# Substitutions in a minibinder against a Bacteroidota acylphosphatase

The target was an acylphosphatase from Bacteroidota, or possibly one domain of that protein. The binder was a 92-residue minibinder.

Target sequence: MKAVKISVRGKVQGVFFRASAKHQAKSLSLVGWCRNEADGSVLINIEGKEQDVNDFIDWCSLGPELSKVEEVMVELIPVTQGFEDFEIRR

Starting binder sequence: SEEEAFNELYDKAFELYLKLRKKKVEKLAKKAEEENGETYEEVAKTVPAFDVELKGGEFYLYMSYPDEPPAVILSSSDPEEILEKIVEVYEQ

Backbone model:
């Protein structure tokens, strides 16, 4: 089990990044949440099997169509097992 | 609740976006390849993406083209107006 906080920068808001991330997380059986940040970045907290978490991180470097991902910063965090699904937060 | 309303609209809007944008790009790409040889990727950049936010009881529809910041094209308290606008943009 692995948990990470991901900060994605670039043209990543206003392009359905959060919806695409939710879709990707569910396909990888990952749980957590994502949120648009006031500084223009997308913040993602995910938790699941280490291989699936690593695959999600790789996807973040590509992003959805019409996004332009310029930076992906990843921080390892403690596994909480406090999530049952992946949700979009405001 | 507002959270439930946002999530319901967001899921519907994203599914419409995936379906309709793909159809629009495919239609335009087929025509462009027959007429001038533009690639799928070149054509796809001419068809916008969307996003939705909920602020102060109103839904905001953002539209985005490459190399431009996203712009609000509609705000409404009625989620059906947001969905109808997405359809309208892709069917133009």
């Amino acid at each position: 089990m692995k948990a990470v906080k991901i900060s994605v920068r670039g043209k990543v808001q206003g392009v359905f990044f959060r919806a695409s991330a939710k879709h990707q997380a569910k396909s990888l059986s990952l749980v957590g949440w994502c949120r648009n940040e006031a500084d223009g970045s997308v913040l993602i907290n995910i938790e699941g099997k280490e291989q699936d978490v690593n695959d999600f991180i790789d996807w973040c470097s590509l992003g959805p169509e019409l996004s332009k991902v310029e930076e992906v910063m990843v921080e390892l965090i403690p596994v909480t097992q406090g999530f049952e699904d992946f949700e979009i937060r405001r | 609740s507002e959270e439930e309303a946002f999530n319901e609209l967001y899921d519907k809007a994203f599914e419409l976006y995936l379906k309709l944008r793909k159809k629009k790009v495919e239609k335009l790409a087929k025509k462009a390849e027959e007429e001038n040889g533009e690639t799928y990727e070149e054509v796809a950049k001419t068809v916008p993406a969307f996003d939705v936010e909920l602020k102060g009881g109103e839904f905001y529809l953002y539209m985005s083209y490459p190399d431009e910041p996203p712009a609000v094209i509609l705000s409404s308290s009625d989620p059906e107006e947001i969905l109808e606008k997405i359809v309208e943009v892709y069917e133009q």

The site on the target comprised a loop from Gln13 to Phe16, the helix from Phe17 to His23, strand residues Lys11, Asn36 and Ile88, and loop residues Glu65, Leu66 and Arg90.

All structures and effects on binding were computed, not measured, and each outcome reflected how a structure prediction rated the interface. Each variant was built on and compared with the template, the best design up to that point. Substitutions were always in the binder.

## 1. Serine in place of Phe14

With serine in place of Phe14, interaction with the target was predicted to be strongly disfavoured. From the binder's first helix, the phenyl ring had lain against target Phe16, Ala19, Ser20 and His23. Serine reached only Phe16, probably leaving much of this patch uncovered. A new hydrogen bond from binder Tyr10 to the backbone of target Ala19 did not compensate.

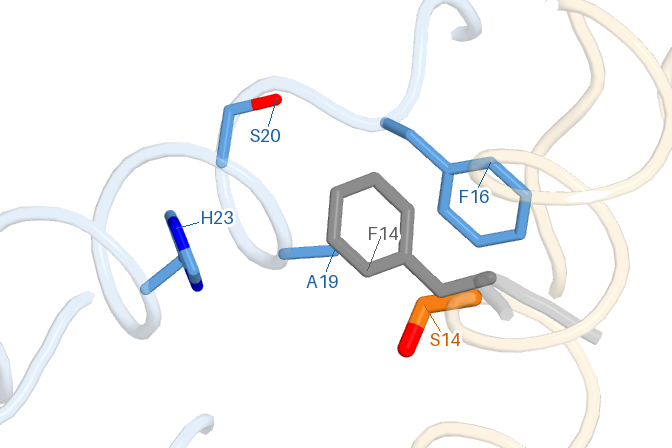
Serine in place of binder Phe14, with the old side chain gray, the new one orange, and target Phe16, Ala19, Ser20 and His23 blue. These views use one predicted model apiece and draw its polar contacts as dashes; the text goes by what most predictions agree on, which may be fewer bonds.

## 2. Threonine in place of Ala44

In this binder, threonine in place of Ala44 left predicted binding about the same. Both residues, in the second helix, only grazed target Glu65. The hydrogen bond between binder Ser64 and target Lys11 disappeared without evident cost. The template was kept.

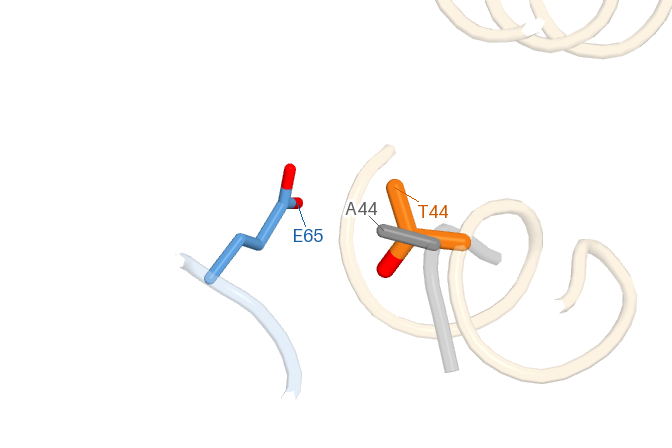
Threonine in place of binder Ala44, beside target Glu65.

## 3. Tyrosine in place of Phe6

Tyrosine in place of Phe6 made modelled binding weaker. The phenylalanine, in the first helix, had brushed target Ile88, whereas tyrosine rested against target Arg90. The contacts did not explain why this exchange was unfavourable.

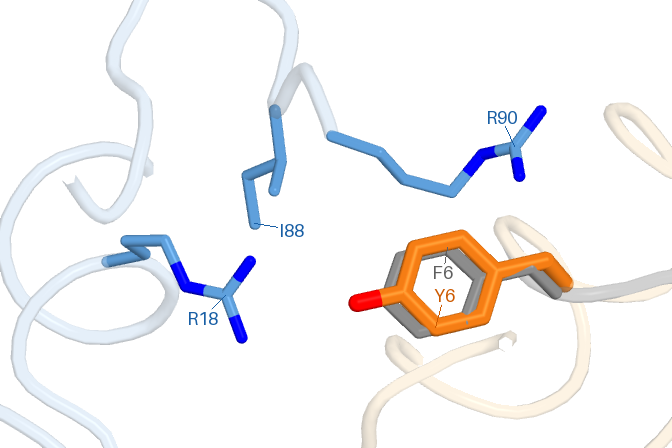
Tyrosine in place of binder Phe6, with target Arg18, Ile88 and Arg90.

## 4. Glutamate in place of Asp51

With glutamate in place of Asp51, the interaction was predicted to be disfavoured. The aspartate, on the first strand, lay against target Gly14 and Phe16, hydrogen-bonded to their backbone and formed a salt bridge with target Arg18. Glutamate kept all of this, but neighbouring binder Phe50 lost its backbone hydrogen bond to target Phe16. The extra methylene may have disturbed a close fit against the loop.

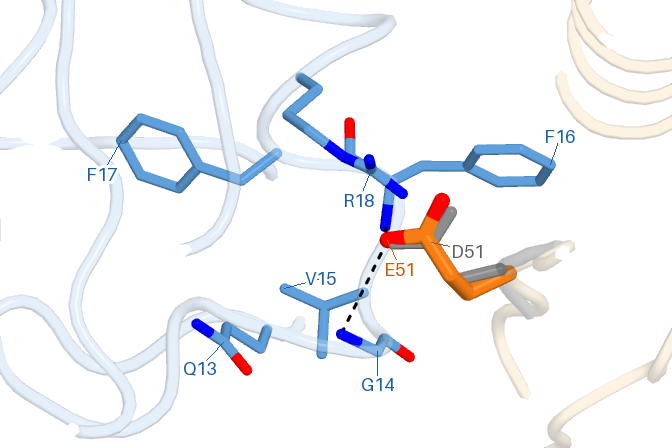
Glutamate in place of binder Asp51, with target Gln13 through Arg18.

## 5. Phenylalanine in place of Asp51

Phenylalanine in place of Asp51 sharply reduced predicted binding, and the binder could no longer be placed reliably on the target. A phenyl ring cannot stand in for a carboxylate that accepts backbone hydrogen bonds and pairs with target Arg18. Its bulk probably also crowded the loop.

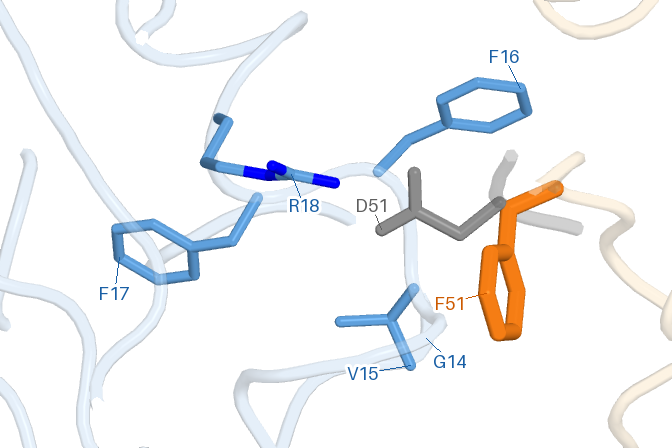
Phenylalanine in place of binder Asp51, with target Gly14 through Arg18.

## 6. Phenylalanine in place of Pro48

Phenylalanine in place of Pro48 made little difference to computed binding. The loop proline had only skimmed target Leu66, and the new ring found no lasting partner. Binder Tyr10 gained a hydrogen bond to the backbone of target Ala19, and binder Asp51 met target Val15, but neither brought a clear benefit. The substitution was not kept.

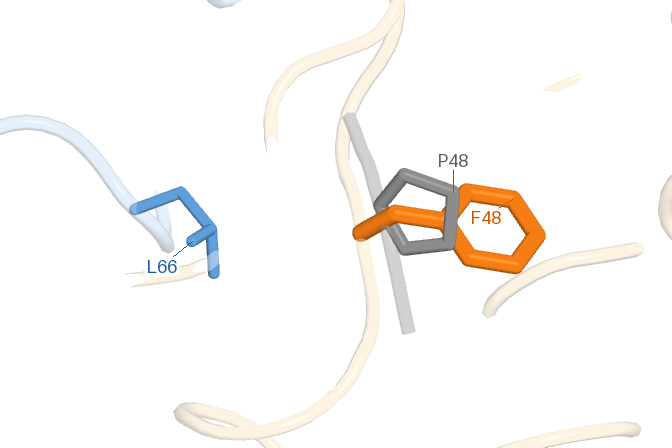
Phenylalanine in place of binder Pro48, near target Leu66.

## 7. Histidine in place of Phe14 and phenylalanine in place of Tyr17

With histidine in place of Phe14 and phenylalanine in place of Tyr17, the interaction was predicted to be heavily disfavoured. The smaller, more polar histidine still touched target Phe16 and Ala19 but missed Ser20 and His23. Position 17, on the same helix, stayed against target Phe16. The serine variant made position 14 the likelier cause, although the two substitutions were not separated.

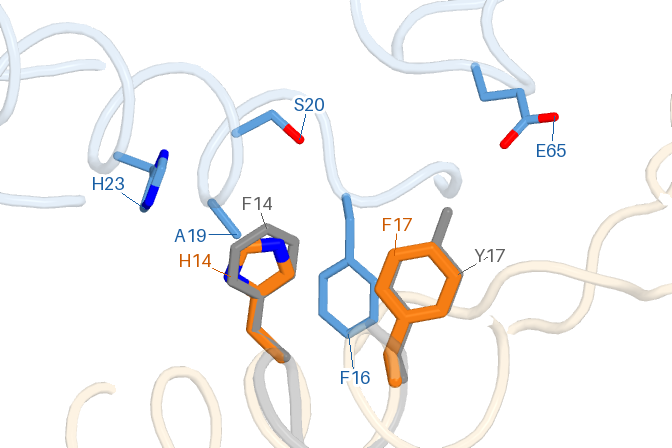
Histidine in place of binder Phe14 and phenylalanine in place of binder Tyr17, with target Phe16, Ala19, Ser20, His23 and Glu65.

## 8. Asparagine in place of Lys45

Asparagine in place of Lys45 did not appreciably alter predicted binding. Either side chain, in the second helix, made only glancing contact with target Leu66, so the positive charge seemed to matter little. The template stood.

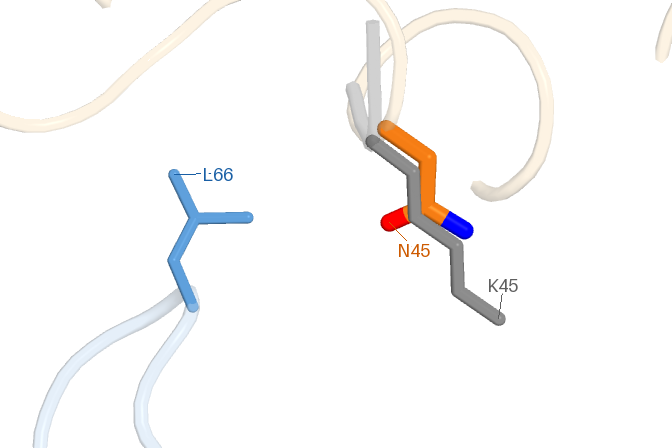
Asparagine in place of binder Lys45, beside target Leu66.

## 9. Isoleucine in place of Val52

Isoleucine in place of Val52 made modelled binding stronger. This first-strand position hydrogen-bonded to target Arg18 through its backbone both before and after, so the contacts did not account for the gain. Isoleucine retains the branching that suits a strand, and its extra carbon may have improved local packing. This variant became the template.

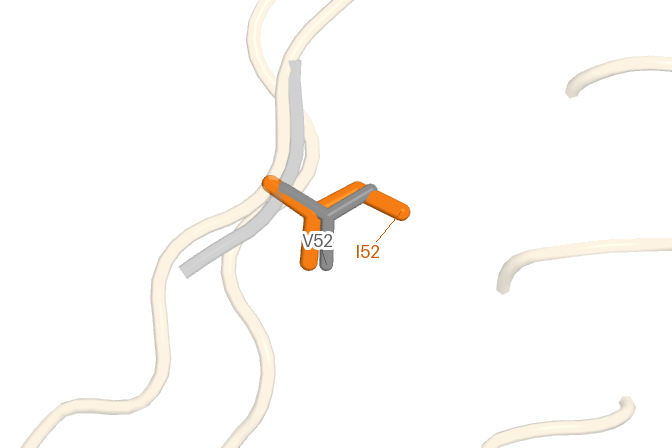
Isoleucine in place of binder Val52, with no target residue near enough to be drawn.

## 10. Leucine in place of Phe14

With leucine in place of Phe14, the interaction was predicted to be strongly disfavoured, and no dependable binding mode emerged. Hydrophobicity alone therefore seemed insufficient. Together with the serine and histidine variants, this suggested that the patch from target Phe16 to His23 needed a broad, flat, nonpolar ring.

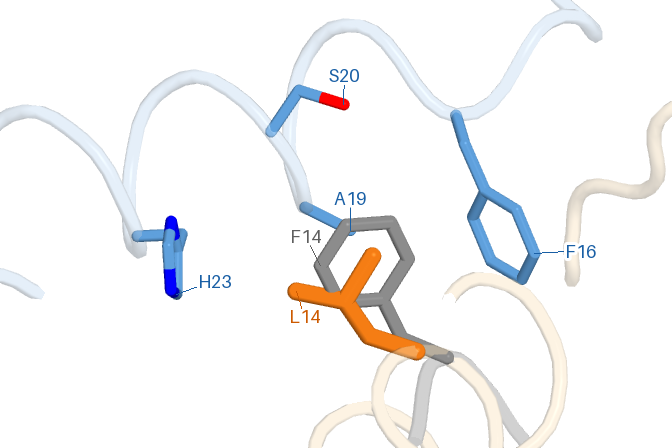
Leucine in place of binder Phe14, with target Phe16, Ala19, Ser20 and His23.

## 11. Serine in place of Asp11 and phenylalanine in place of Asp51

Serine in place of Asp11 with phenylalanine in place of Asp51 greatly reduced predicted binding and left the binder's placement uncertain. Asp11, in the first helix, had formed a salt bridge with target Lys22. Asp51 had paired with target Arg18 and, in this template, bonded to the backbone of target Gly14, Val15 and Phe16. Phenylalanine at 51 had been similarly damaging alone, so the cost of losing Asp11 remained unknown.

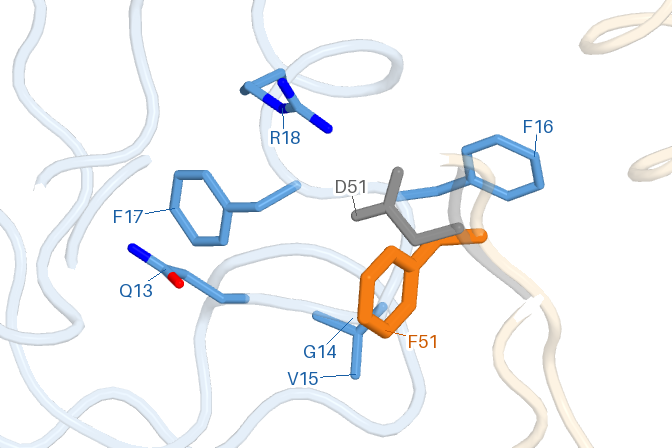
Phenylalanine in place of binder Asp51, laid onto the template's pose, with target Gln13 through Arg18.

## 12. Glutamine in place of Asn7

Glutamine in place of Asn7 made computed binding weaker. The asparagine, in the first helix, had hardly reached target Ile88, while the longer glutamine lay against it and hydrogen-bonded to its backbone. However, binder Asp51 lost its bond to the backbone of target Val15. A gain at the rim may have come at the expense of the central fit.

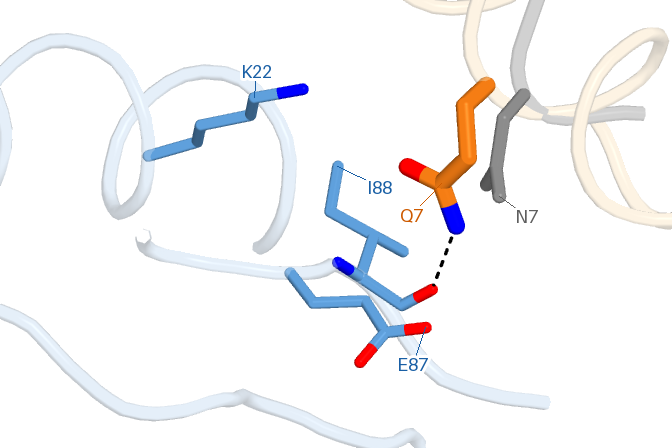
Glutamine in place of binder Asn7, with target Lys22, Glu87 and Ile88.

## 13. Glutamine in place of Asn7 and lysine in place of Pro66

With glutamine in place of Asn7 and lysine in place of Pro66, the interaction was predicted to be disfavoured. Gln7 again bonded to the backbone of target Ile88, and binder Asp51 again lost its bond to target Val15. The loop proline had rested on target Leu66, whereas lysine hydrogen-bonded through its backbone to target Lys11, which lost its bonds to binder Ser64 and Tyr65. Since glutamine alone had been unfavourable, lysine could not be blamed.

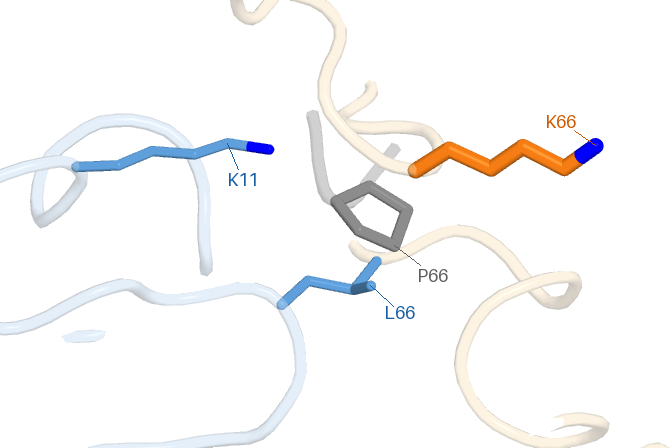
Lysine in place of binder Pro66, with target Lys11 and Leu66.

## 14. Lysine in place of Glu53

Lysine in place of Glu53 severely reduced predicted binding, leaving no well-defined arrangement of the complex. The glutamate, on the first strand, had formed a salt bridge with target Arg18 and a hydrogen bond with target Asn36. Reversing its charge probably turned attraction to the arginine into repulsion.

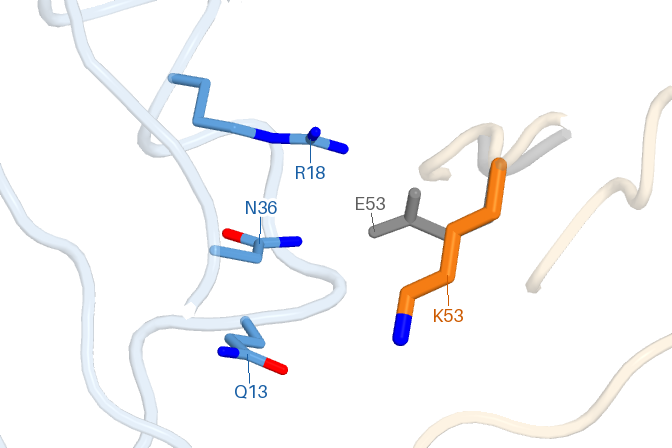
Lysine in place of binder Glu53, with target Gln13, Arg18 and Asn36.

## 15. Leucine in place of Phe50 and lysine in place of Pro66

Leucine in place of Phe50 with lysine in place of Pro66 made modelled binding stronger. Leucine, on the first strand, preserved both the packing and the backbone hydrogen bond with target Phe16. Lys66 again exchanged proline's contact with target Leu66 for a backbone bond to target Lys11, replacing those from binder Ser64 and Tyr65.

Elsewhere, binder Glu2 gained a salt bridge with target Arg90, binder Ala49 met target Val15, and binder Arg21 shifted its packing from target Leu66 to Glu65. The smaller leucine may have let the strand settle differently, but neither substitution was tested alone. Both entered the template.

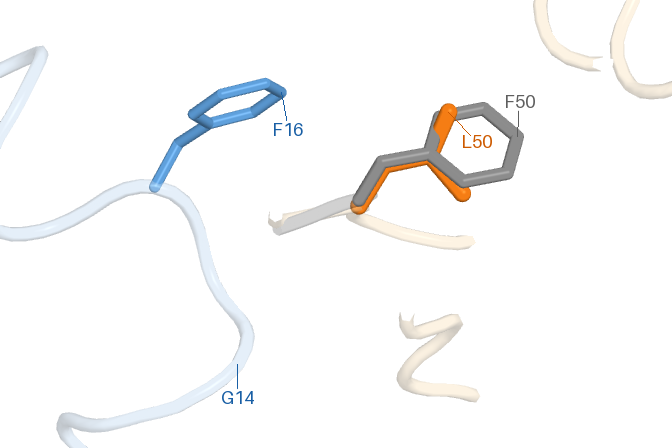
Leucine in place of binder Phe50, with target Gly14 and Phe16.

## 16. Glutamate in place of Asp51

With glutamate in place of Asp51 in the updated template, the interaction was predicted to be disfavoured. Glutamate kept the salt bridge with target Arg18 and the bond to the backbone of target Phe16, but lost the bond to target Gly14. Binder Glu2 also parted from target Arg90, and binder Tyr10 from target Arg18. As in variant 4, the right charge on a longer side chain appeared to fit less well.

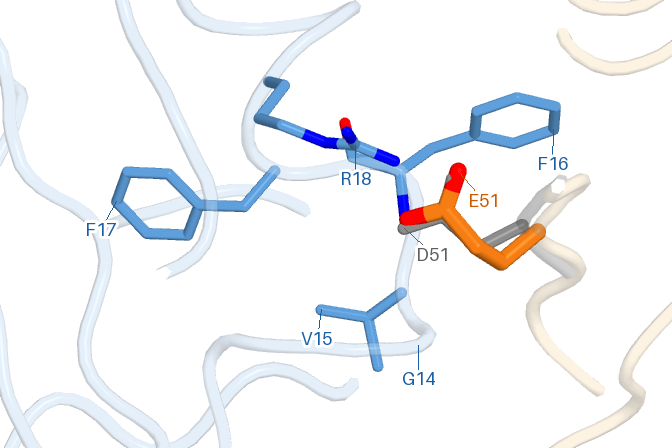
Glutamate in place of binder Asp51, with target Gly14 through Arg18.

## 17. Tryptophan in place of Glu53 and threonine in place of Pro70

Tryptophan in place of Glu53 with threonine in place of Pro70 greatly reduced predicted binding. Tryptophan lay against target Gln13 and Asn36 but gave up the salt bridge with Arg18 and the hydrogen bond with Asn36. The loop proline had sat on target Gly14, while threonine only brushed target Lys11, Gln13 and Gly14. The backbone bond to target Lys11 moved from binder Lys66 to Tyr65. Loss of the acid was a plausible cause, given variant 14, but threonine may also have contributed.

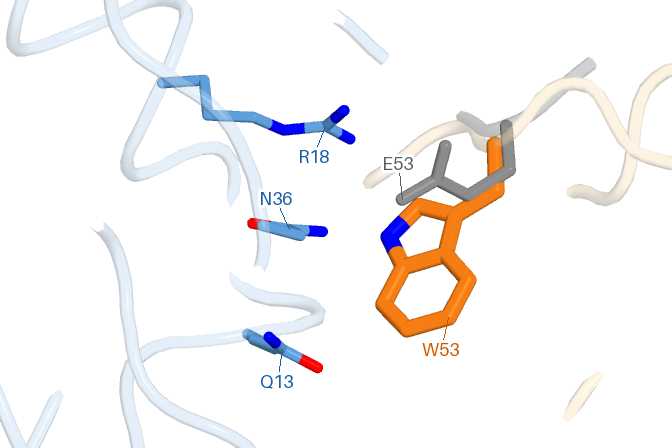
Tryptophan in place of binder Glu53, with target Gln13, Arg18 and Asn36.

## 18. Glutamate in place of Pro69

Glutamate in place of Pro69 made computed binding stronger. Neither residue kept a consistent contact with the target, so the effect was probably indirect, perhaps through a more flexible binder loop. Binder Ser64 and Tyr65 regained hydrogen bonds to target Lys11, and binder Asp51 gained packing against target Val15. Meanwhile, binder Ser64 lost a bond to the backbone of target Gly14, and binder Lys66 lost its bond to target Lys11. This variant became the template.

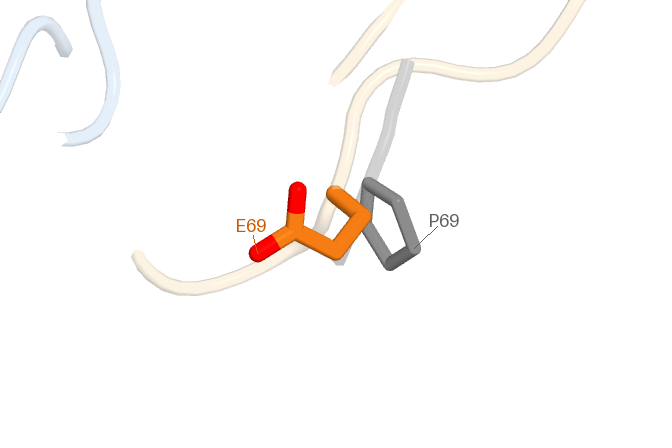
Glutamate in place of binder Pro69, with no target residue near enough to be drawn.

## The final design

The best design was variant 18, which carried leucine in place of Phe50, isoleucine in place of Val52, lysine in place of Pro66 and glutamate in place of Pro69. It was predicted to bind far better than the starting design, through a confidently modelled interface.

Final binder sequence: SEEEAFNELYDKAFELYLKLRKKKVEKLAKKAEEENGETYEEVAKTVPALDIELKGGEFYLYMSYKDEEPAVILSSSDPEEILEKIVEVYEQ

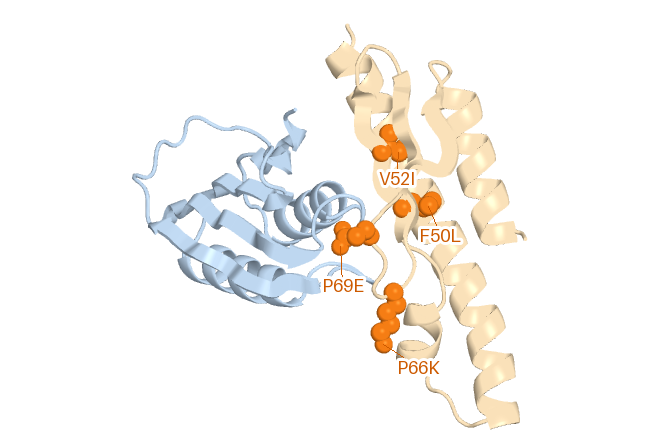
The final complex, with the target pale blue, the binder pale orange and the side chains that differ from the start as orange spheres.

## What the target wanted from a binder

The predictions favoured an interface built around target Phe16 and Arg18. The clearest preferences in the binder were phenylalanine at 14, covering target Phe16, Ala19, Ser20 and His23; a short acid at 51, fitting the backbone of target Gly14 to Phe16 and pairing with Arg18; and glutamate at 53, engaging target Arg18 and Asn36.

In the final model, binder Tyr10, Tyr17, Leu50 and Ile52 completed a hydrophobic surround for target Phe16, while backbone groups at 50, 52 and 54 bonded to target Phe16, Arg18 and Arg90. Binder Asp11 paired with target Lys22, and binder Ser64, Tyr65 and Glu68 bonded to target Lys11. The modelled gains came from aliphatic residues beside the strand's acids and from replacing loop prolines, although only Ile52 and Glu69 were shown to help individually.

The predictions argued against smaller or non-aromatic residues at binder position 14, longer or bulkier ones at 51, and loss of the negative charge at 53. Tyrosine at 6 and glutamine at 7 were also disfavoured despite making new contacts, while the substitutions tried at 44, 45 and 48 made little predicted difference.